# Designing a minibinder against a DUF386 protein

The target is a DUF386 domain-containing protein from Chitinophagaceae.

Target sequence: MVTGHLQDIMRYAGLGDRLAQAMEYLQQTDFTAMTPGKYDVDGDNIFAIVNEFTTKPYDACEPETHRKYIDIQFMVSGKERFGWAPLLEQKPLMPYSDEQDLLLYQPENLNFLNLSAGMFIIFYPTDIHMPEICVNEPELVKKVVMKIQASAG

Starting binder sequence: GSGRKKKVILTLRPKDPKHASYPNPPVIRIKLELDDDEIAELREIAEEINLDPDSPVWAYVKILKN

Co-folded model of the target and the binder:
Amino acid sequence: MVTGHLQDIMRYAGLGDRLAQAMEYLQQTDFTAMTPGKYDVDGDNIFAIVNEFTTKPYDACEPETHRKYIDIQFMVSGKERFGWAPLLEQKPLMPYSDEQDLLLYQPENLNFLNLSAGMFIIFYPTDIHMPEICVNEPELVKKVVMKIQASAG
Amino acid sequence: GSGRKKKVILTLRPKDPKHASYPNPPVIRIKLELDDDEIAELREIAEEINLDPDSPVWAYVKILKN
Repeated sequence: MVTGHLQDIMRYAGLGDRLAQAMEYLQQTDFTAMTPGKYDVDGDNIFAIVNEFTTKPYDACEPETHRKYIDIQFMVSGKERFGWAPLLEQKPLMPYSDEQDLLLYQPENLNFLNLSAGMFIIFYPTDIHMPEICVNEPELVKKVVMKIQASAG
Repeated sequence: GSGRKKKVILTLRPKDPKHASYPNPPVIRIKLELDDDEIAELREIAEEINLDPDSPVWAYVKILKN
């Protein structure tokens, strides 16, 4: 897991060529006028999801992992709280959904951090993350989720 | 603790996002107060739902803090 401000994101470009390409896309794109939806960057290797949603109370959120894709999440506007823990021996609440690229977990032993506009966070398949939590009160968020394929094949 | 009721959420999450015209597919959340035996029974039912390939939903039980 890596977090910081978009201004500094290229510091992490050495993590991989596809990650560097996604980071450049985030720096070069003005998301404020883009509507919610899926945007192609490099086919199934790299795509962007523009989301608009209202943050929720803790009890309405679930910790998750993805197997196929690395996430770079970027805050366009609003504030969001994230839970995080390394994936070790936690048991999923349901079978892996190949179609959704999703596993869900019981919220236990999480570390929390708050992101605001201009901040990013990178989650690998081994990072349990609990998104969409309100910082204080529910509020409207615009967020970009970059999906970067985790494997070469 | 056994015998005490705990706050839980039973969640039903759609498997198929066929309704791409919806910004988010609907998720059903049911708040319950159950003891440990009732939670175990509900989780067994959820597992049966998840093993059924014809089920339109994933089902799971999340325990909240007391």

All structures and effects on binding described here are computed predictions, not measurements.

## The helix beside the target's Pro95

What does N50H do in the binder's helix?

Prediction: Modelled binding stays about the same, and the starting sequence remains the working design. Asn50 rests against the target's Pro95. The larger histidine also reaches Met94, but the extra contact brings no evident benefit.

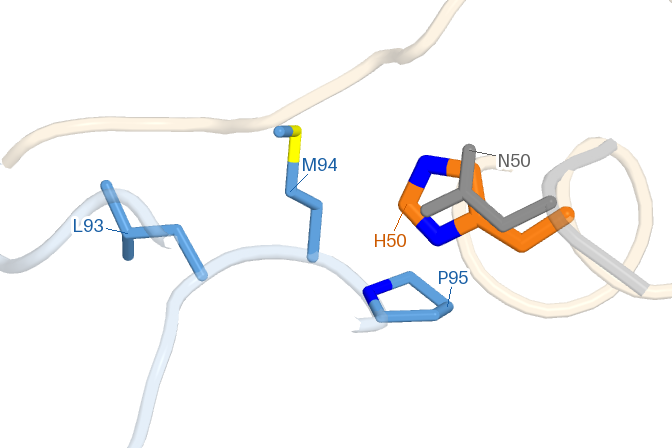
N50H beside target Leu93, Met94 and Pro95, with the old side chain gray, the new one orange and target residues blue. Dashes in these pictures mark polar contacts in a single prediction; the discussion ignores those that don't recur across predictions.

How does K15D/N50S/A59K fare?

Prediction: This mutant is a poorer predicted binder and is set aside. Beforehand, Asn50 meets the target's Pro95, loop residue Lys15 grazes its Glu99 and Gln100, and Ala59 in strand 3 grazes its Leu93. The mutant cannot be placed reliably, so contacts cannot explain the loss.

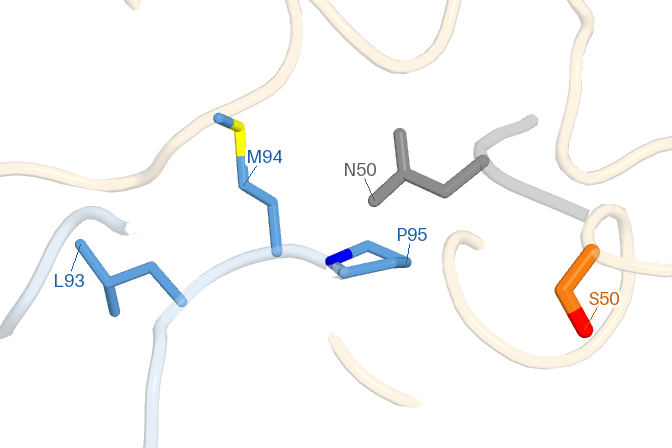
N50S near target Leu93, Met94 and Pro95, with the mutant laid onto the earlier design's pose.

## The loop after strand 1

What follows from P17A in this binder loop?

Prediction: The mutation is predicted to stabilize the complex and joins the working design. Pro17 has no lasting target contact, whereas alanine lies against the target's Gln100. The binder's Arg13 gains a hydrogen bond to Gln100 and contact with target Leu102, and its Ser21 backbone bonds to target Asn51. Removing proline's rigid ring may let the loop settle against the surface.

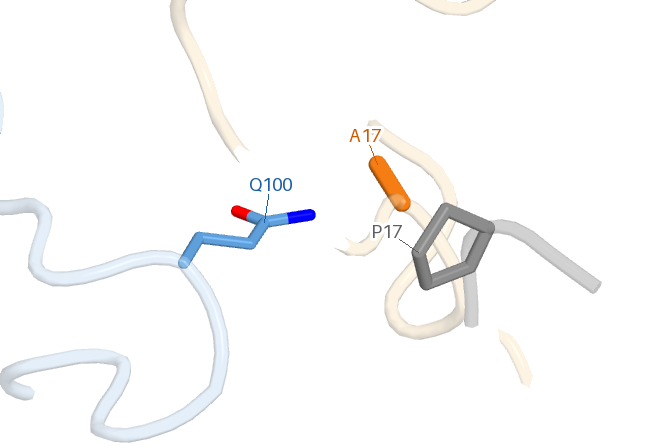
P17A beside target Gln100.

Does A17I/R43Q/A59Y make a difference?

Prediction: Computed binding is essentially unchanged, so the working design stands. Isoleucine meets target Gln100 as alanine does, while binder positions 43 and 59 still only brush target Gln106 and Leu93, respectively. A salt bridge from binder Glu47 to target Lys91 appears, as does a hydrogen bond from the binder's Val61 backbone to Gln106, without net gain.

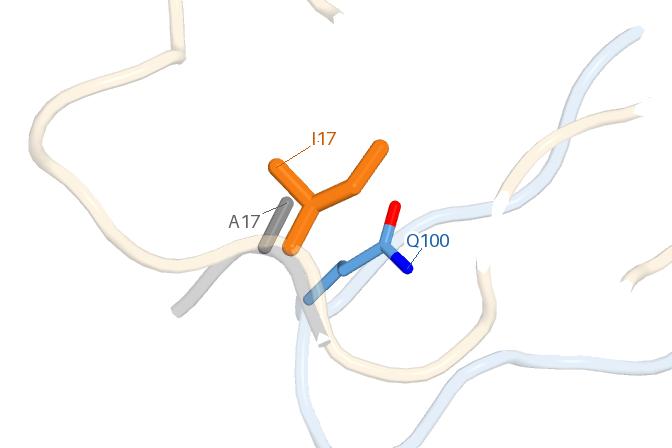
A17I beside target Gln100.

What happens with K18G?

Prediction: The complex is expected to be about as stable, and Lys18 stays. Lysine only skims target Glu99 and Gln100, and glycine skims Gln100, suggesting that this side chain contributes little. The salt bridge from binder Arg29 to target Glu62 disappears without evident cost.

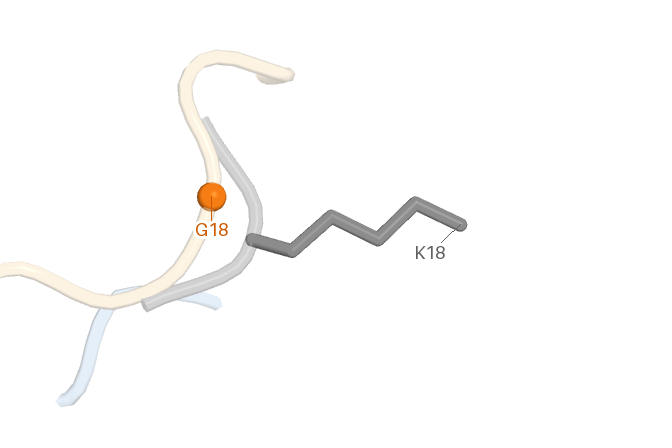
K18G, with no target residue close enough to be drawn.

What is the effect of K15R/H19I?

Prediction: The pair gives a better predicted binder and is carried forward. His19 contacts the target's Lys147. Ile19 nestles against its Phe47, Tyr69, Gln100 and Asp101, and forms a backbone-to-backbone hydrogen bond with its Glu99. Binder Ala20 now meets target Lys38 and Ile49, although the bond from Ser21 is lost.

Arg15 remains as peripheral as the lysine it replaces. A branched hydrophobic side chain against aromatic rings is therefore the likelier explanation, though neither mutation is tested alone.

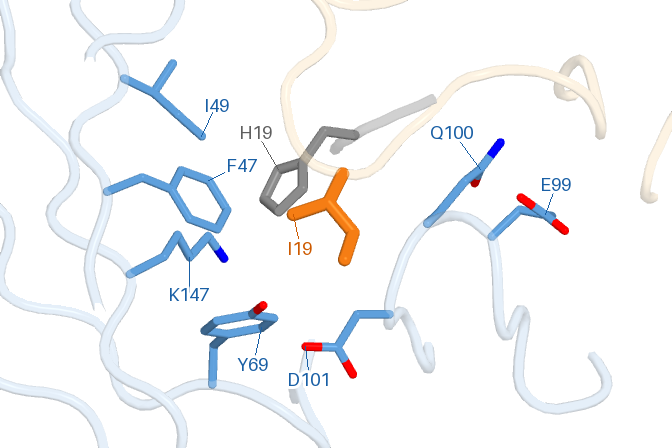
H19I among target Phe47, Ile49, Tyr69, Glu99, Gln100, Asp101 and Lys147.

How does T11A/A20S/I63L compare?

Prediction: It is predicted to stabilize the complex greatly and becomes the working design. In strand 1, Ala11 gives up threonine's faint contact with target Glu62. Ser20 keeps alanine's contacts with target Lys38 and Ile49. In strand 3, Leu63 retains a backbone hydrogen bond to target Gln106 and now also leans against that residue.

New hydrogen bonds link the binder's Arg15 backbone to target Gln100, its Asn24 to target Asn51, and its Tyr60 to target Glu62. These modest substitutions may improve the fit across the interface, but their individual shares are unknown.

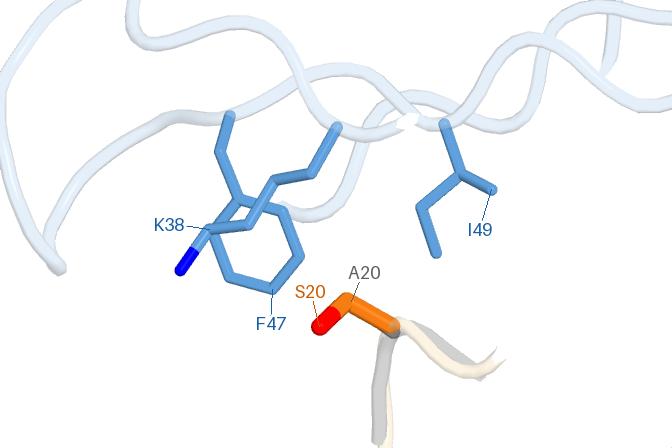
A20S beside target Lys38, Phe47 and Ile49.

What does a larger ring do in Y22W?

Prediction: The mutation is predicted to destabilize the complex, so Tyr22 stays. Both rings lie against target Pro36 and Asn51. Binder Trp58 gains a hydrogen bond to target Ser97, but Arg13 and Arg15 lose theirs to target Gln100, and binder Ile9 leaves target Asp59. The added bulk may shift how the binder sits.

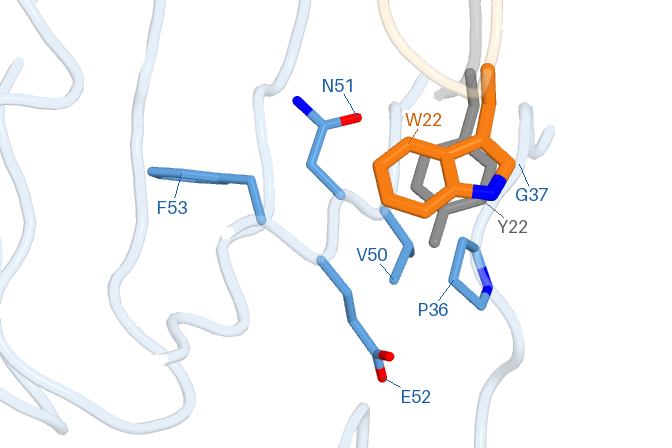
Y22W near target Pro36, Val50, Asn51 and Phe53.

And what about I19W?

Prediction: Tryptophan makes a poorer predicted binder and is dropped. It keeps isoleucine's packing partners and adds target Ile49, but loses the backbone bond to target Glu99. The binder's Arg15 and Asn24 also lose their bonds to target Gln100 and Asn51. The broad ring probably holds the loop in a less suitable position for hydrogen bonding.

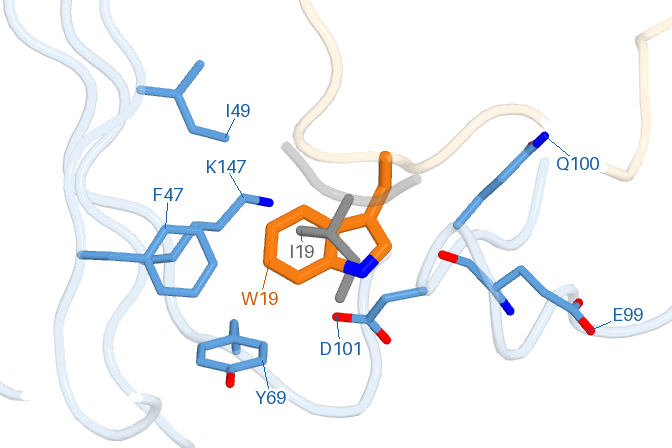
I19W among target Phe47, Ile49, Tyr69, Glu99 and Lys147.

## The strands and their flanking loops

What comes of K31E/K65P?

Prediction: This is a far poorer predicted binder, and neither mutation is kept. Lys31 in strand 2 grazes target Asp59, whereas glutamate makes no stable contact. Near the binder's end, Pro65 brushes target Tyr58 and Asp59, where lysine has no regular partner. Binder Ile9 leaves Asp59, and the binder-to-target bonds Arg15–Gln100 and Asn24–Asn51 break. Repulsion between Glu31 and Asp59 is plausible, but this mutant cannot separate the two mutations.

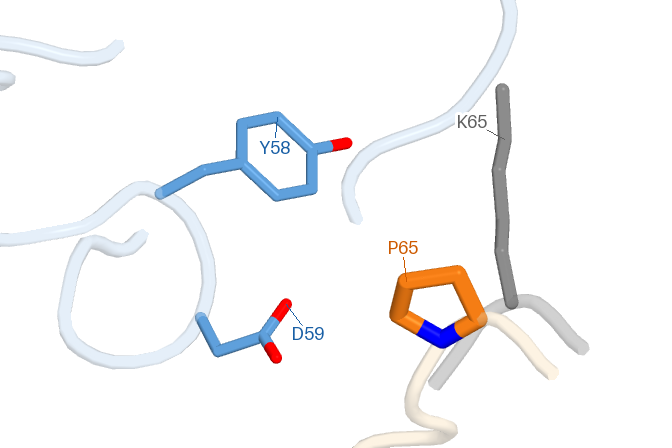
K65P beside target Tyr58 and Asp59.

How does strand 1 respond to P14W?

Prediction: The change is expected to destabilize the complex, and Pro14 remains. Either residue bonds to target Gln100 through its backbone, so the large ring adds no partner. Binder Ile9 loses target Asp59, and Arg15–Gln100 and Asn24–Asn51 break again. Here proline's rigidity may help shape the entry to the loop.

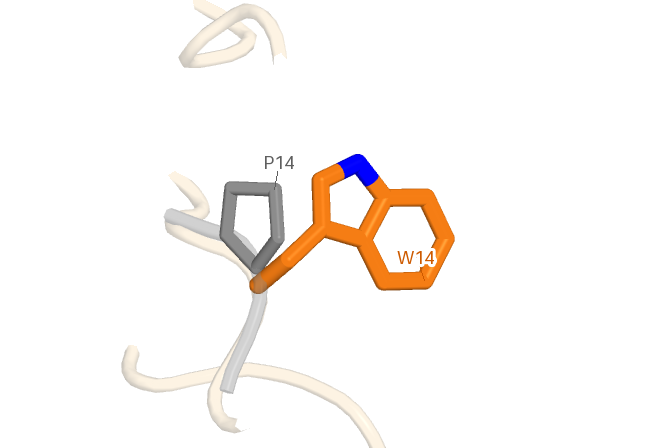
P14W, with no target residue near enough to be drawn.

Where does I19Y/Y22D lead?

Prediction: The result is a poorer predicted binder, which is not adopted. Tyr19 meets only target Ile49, giving up isoleucine's aromatic neighbours and backbone bond. Asp22 leaves target Pro36 and Asn51 and just grazes Glu132. Binder Pro23 settles against target Asn51 and Phe53, but Asn24 loses its bonds to Asn51 and Glu132, and Arg15 its bond to Gln100. Either mutation could be displacing the loop.

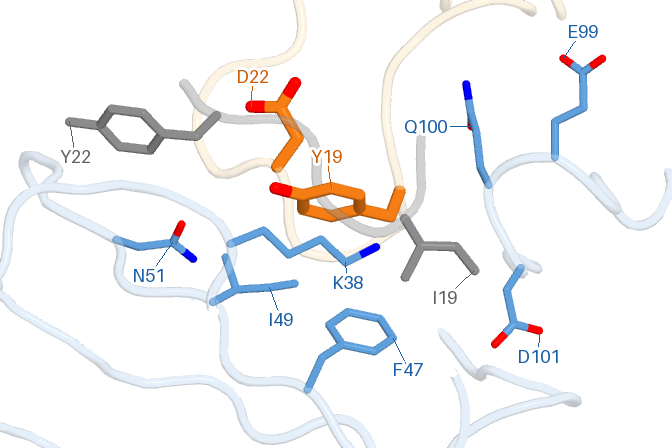
I19Y/Y22D near target Lys38, Phe47, Ile49, Asn51 and Gln100.

What does L51E/K65P do?

Prediction: Modelled stability hardly moves, and the working design is unchanged. Helix position 51 has no lasting target contact with either side chain. Pro65 now rests on target Tyr58, and binder Lys31 forms a salt bridge with target Asp59. Proline's tolerance here points toward K31E as the main problem in K31E/K65P, without proving it.

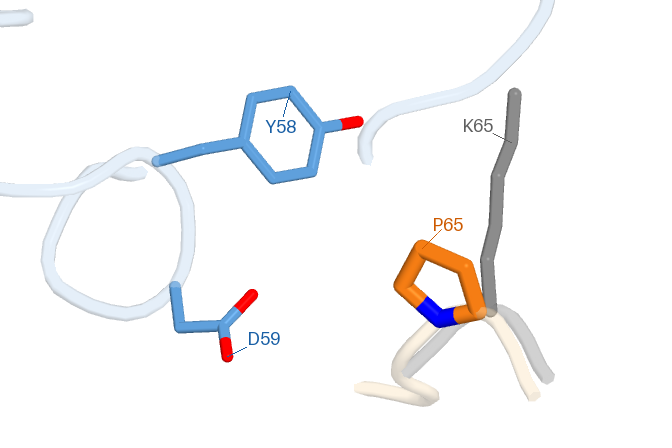
K65P near target Tyr58 and Asp59.

How do the loop mutations P25I/D35T play out?

Prediction: Together they are predicted to destabilize the complex and are discarded. Unlike proline, Ile25 reaches target Gln100, while position 35 stays out of steady contact. Binder Ala17 trades its packing against Gln100 for a backbone hydrogen bond, and Asn24 loses its bonds to target Asn51 and Glu132. Pro25 may be holding its neighbour Asn24 in place.

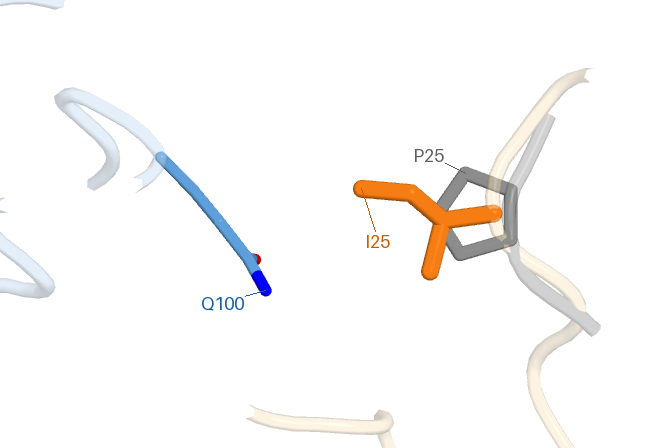
P25I beside target Gln100.

What happens when V61W/K62Y puts more aromatic rings in strand 3?

Prediction: The mutant is a poorer predicted binder, so both original residues stay. Lys62 forms a salt bridge with target Glu62 and hydrogen bonds to the backbone of target Asp59 and Cys61. Tyrosine trades these for a hydrogen bond to Glu62 and added packing against target Leu93 and Gln106. Position 61 remains marginal.

Binder Arg13 gains a salt bridge to Glu62 and Tyr22 a bond to the target's Glu52 backbone, but Ile9–Asp59, Arg15–Gln100 and Asn24–Asn51 are lost. This oxygen-rich patch probably suits lysine's positive charge better than a neutral ring.

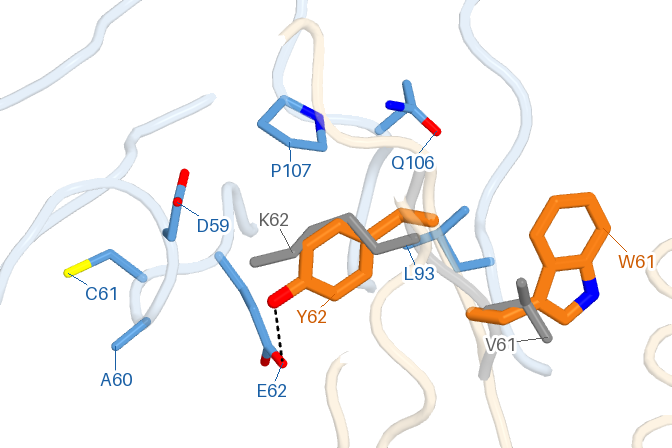
V61W/K62Y near target Asp59, Cys61, Glu62, Leu93, Gln106 and Pro107.

How does K18P/Y22D fare?

Prediction: The pair is predicted to destabilize the complex and is left out. Position 18 still only skims the target, while Asp22 loses tyrosine's contacts with target Pro36 and Asn51. Binder Pro23 gains target Phe53, but Ile9–Asp59, Ala17–Gln100 and Asn24–Asn51 disappear. Both mutants carrying Y22D fare worse, suggesting that a short acid cannot replace the ring.

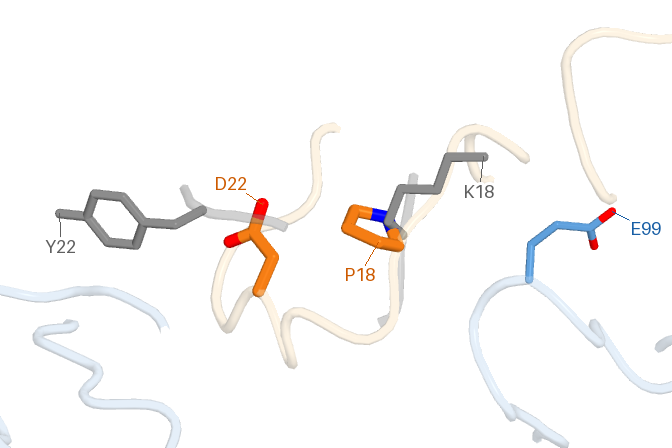
K18P/Y22D with target Glu99, the old binder laid onto the new pose.

What is the outcome of K18G/W58L/K65P?

Prediction: It is predicted to destabilize the complex severely, and the working design is retained. Trp58 in strand 3 spans target Met94, Pro95 and Ser97, whereas leucine reaches only Met94. Gly18 stays peripheral and Pro65 has no steady partner. The binder-to-target contacts Ile9–Asp59, Arg13–Leu102 and Arg15–Gln100 also vanish. Since K18G and K65P are each tolerated in another mutant, losing tryptophan's broad surface is the likeliest cause, although W58L is not tested alone.

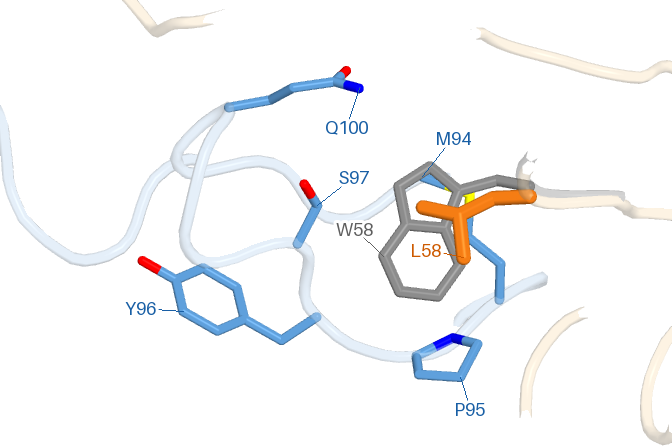
W58L beside target Met94, Pro95, Tyr96, Ser97 and Gln100.

## The whole interface

The best design carries T11A/K15R/P17A/H19I/A20S/I63L. It is a far better predicted binder than the start, and its interface is modelled with confidence.

Final binder sequence: GSGRKKKVILALRPRDAKISSYPNPPVIRIKLELDDDEIAELREIAEEINLDPDSPVWAYVKLLKN

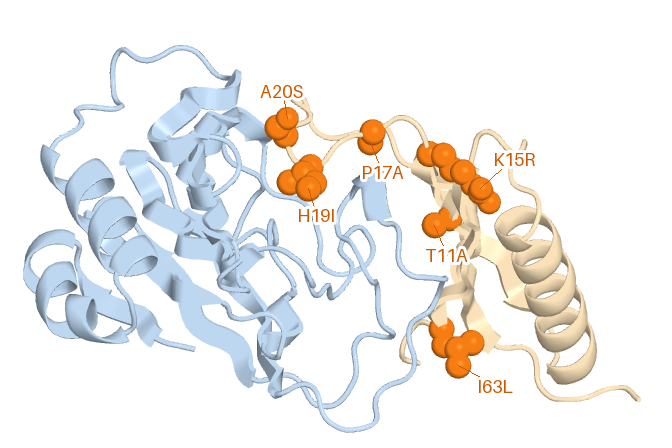
The final complex, with the target pale blue, the binder pale orange and side chains that differ from the start as orange spheres.

The predictions favor a binder loop that fits closely around the target's Gln100 and reaches its Phe47 and Tyr69. This calls for alanine rather than proline at binder position 17, a branched hydrophobic isoleucine at 19, a small residue at 20 and tyrosine at 22. Arg13 and the backbones of Pro14 and Arg15 bond to Gln100, while polar Asn24 bonds to target Asn51 and Glu132.

Along the strands, the predictions favor aromatic Trp58 and Tyr60 over the target's Leu93 to Pro95 stretch, Leu63 against its Gln106, and positive Arg29 and Lys62 facing its Glu62. They argue against tryptophan at binder positions 14, 19 or 22. Combined mutations suggest, less certainly, avoiding acids at 22 or 31, tyrosine at 19 or 62, replacement of Pro25, and a smaller side chain at 58.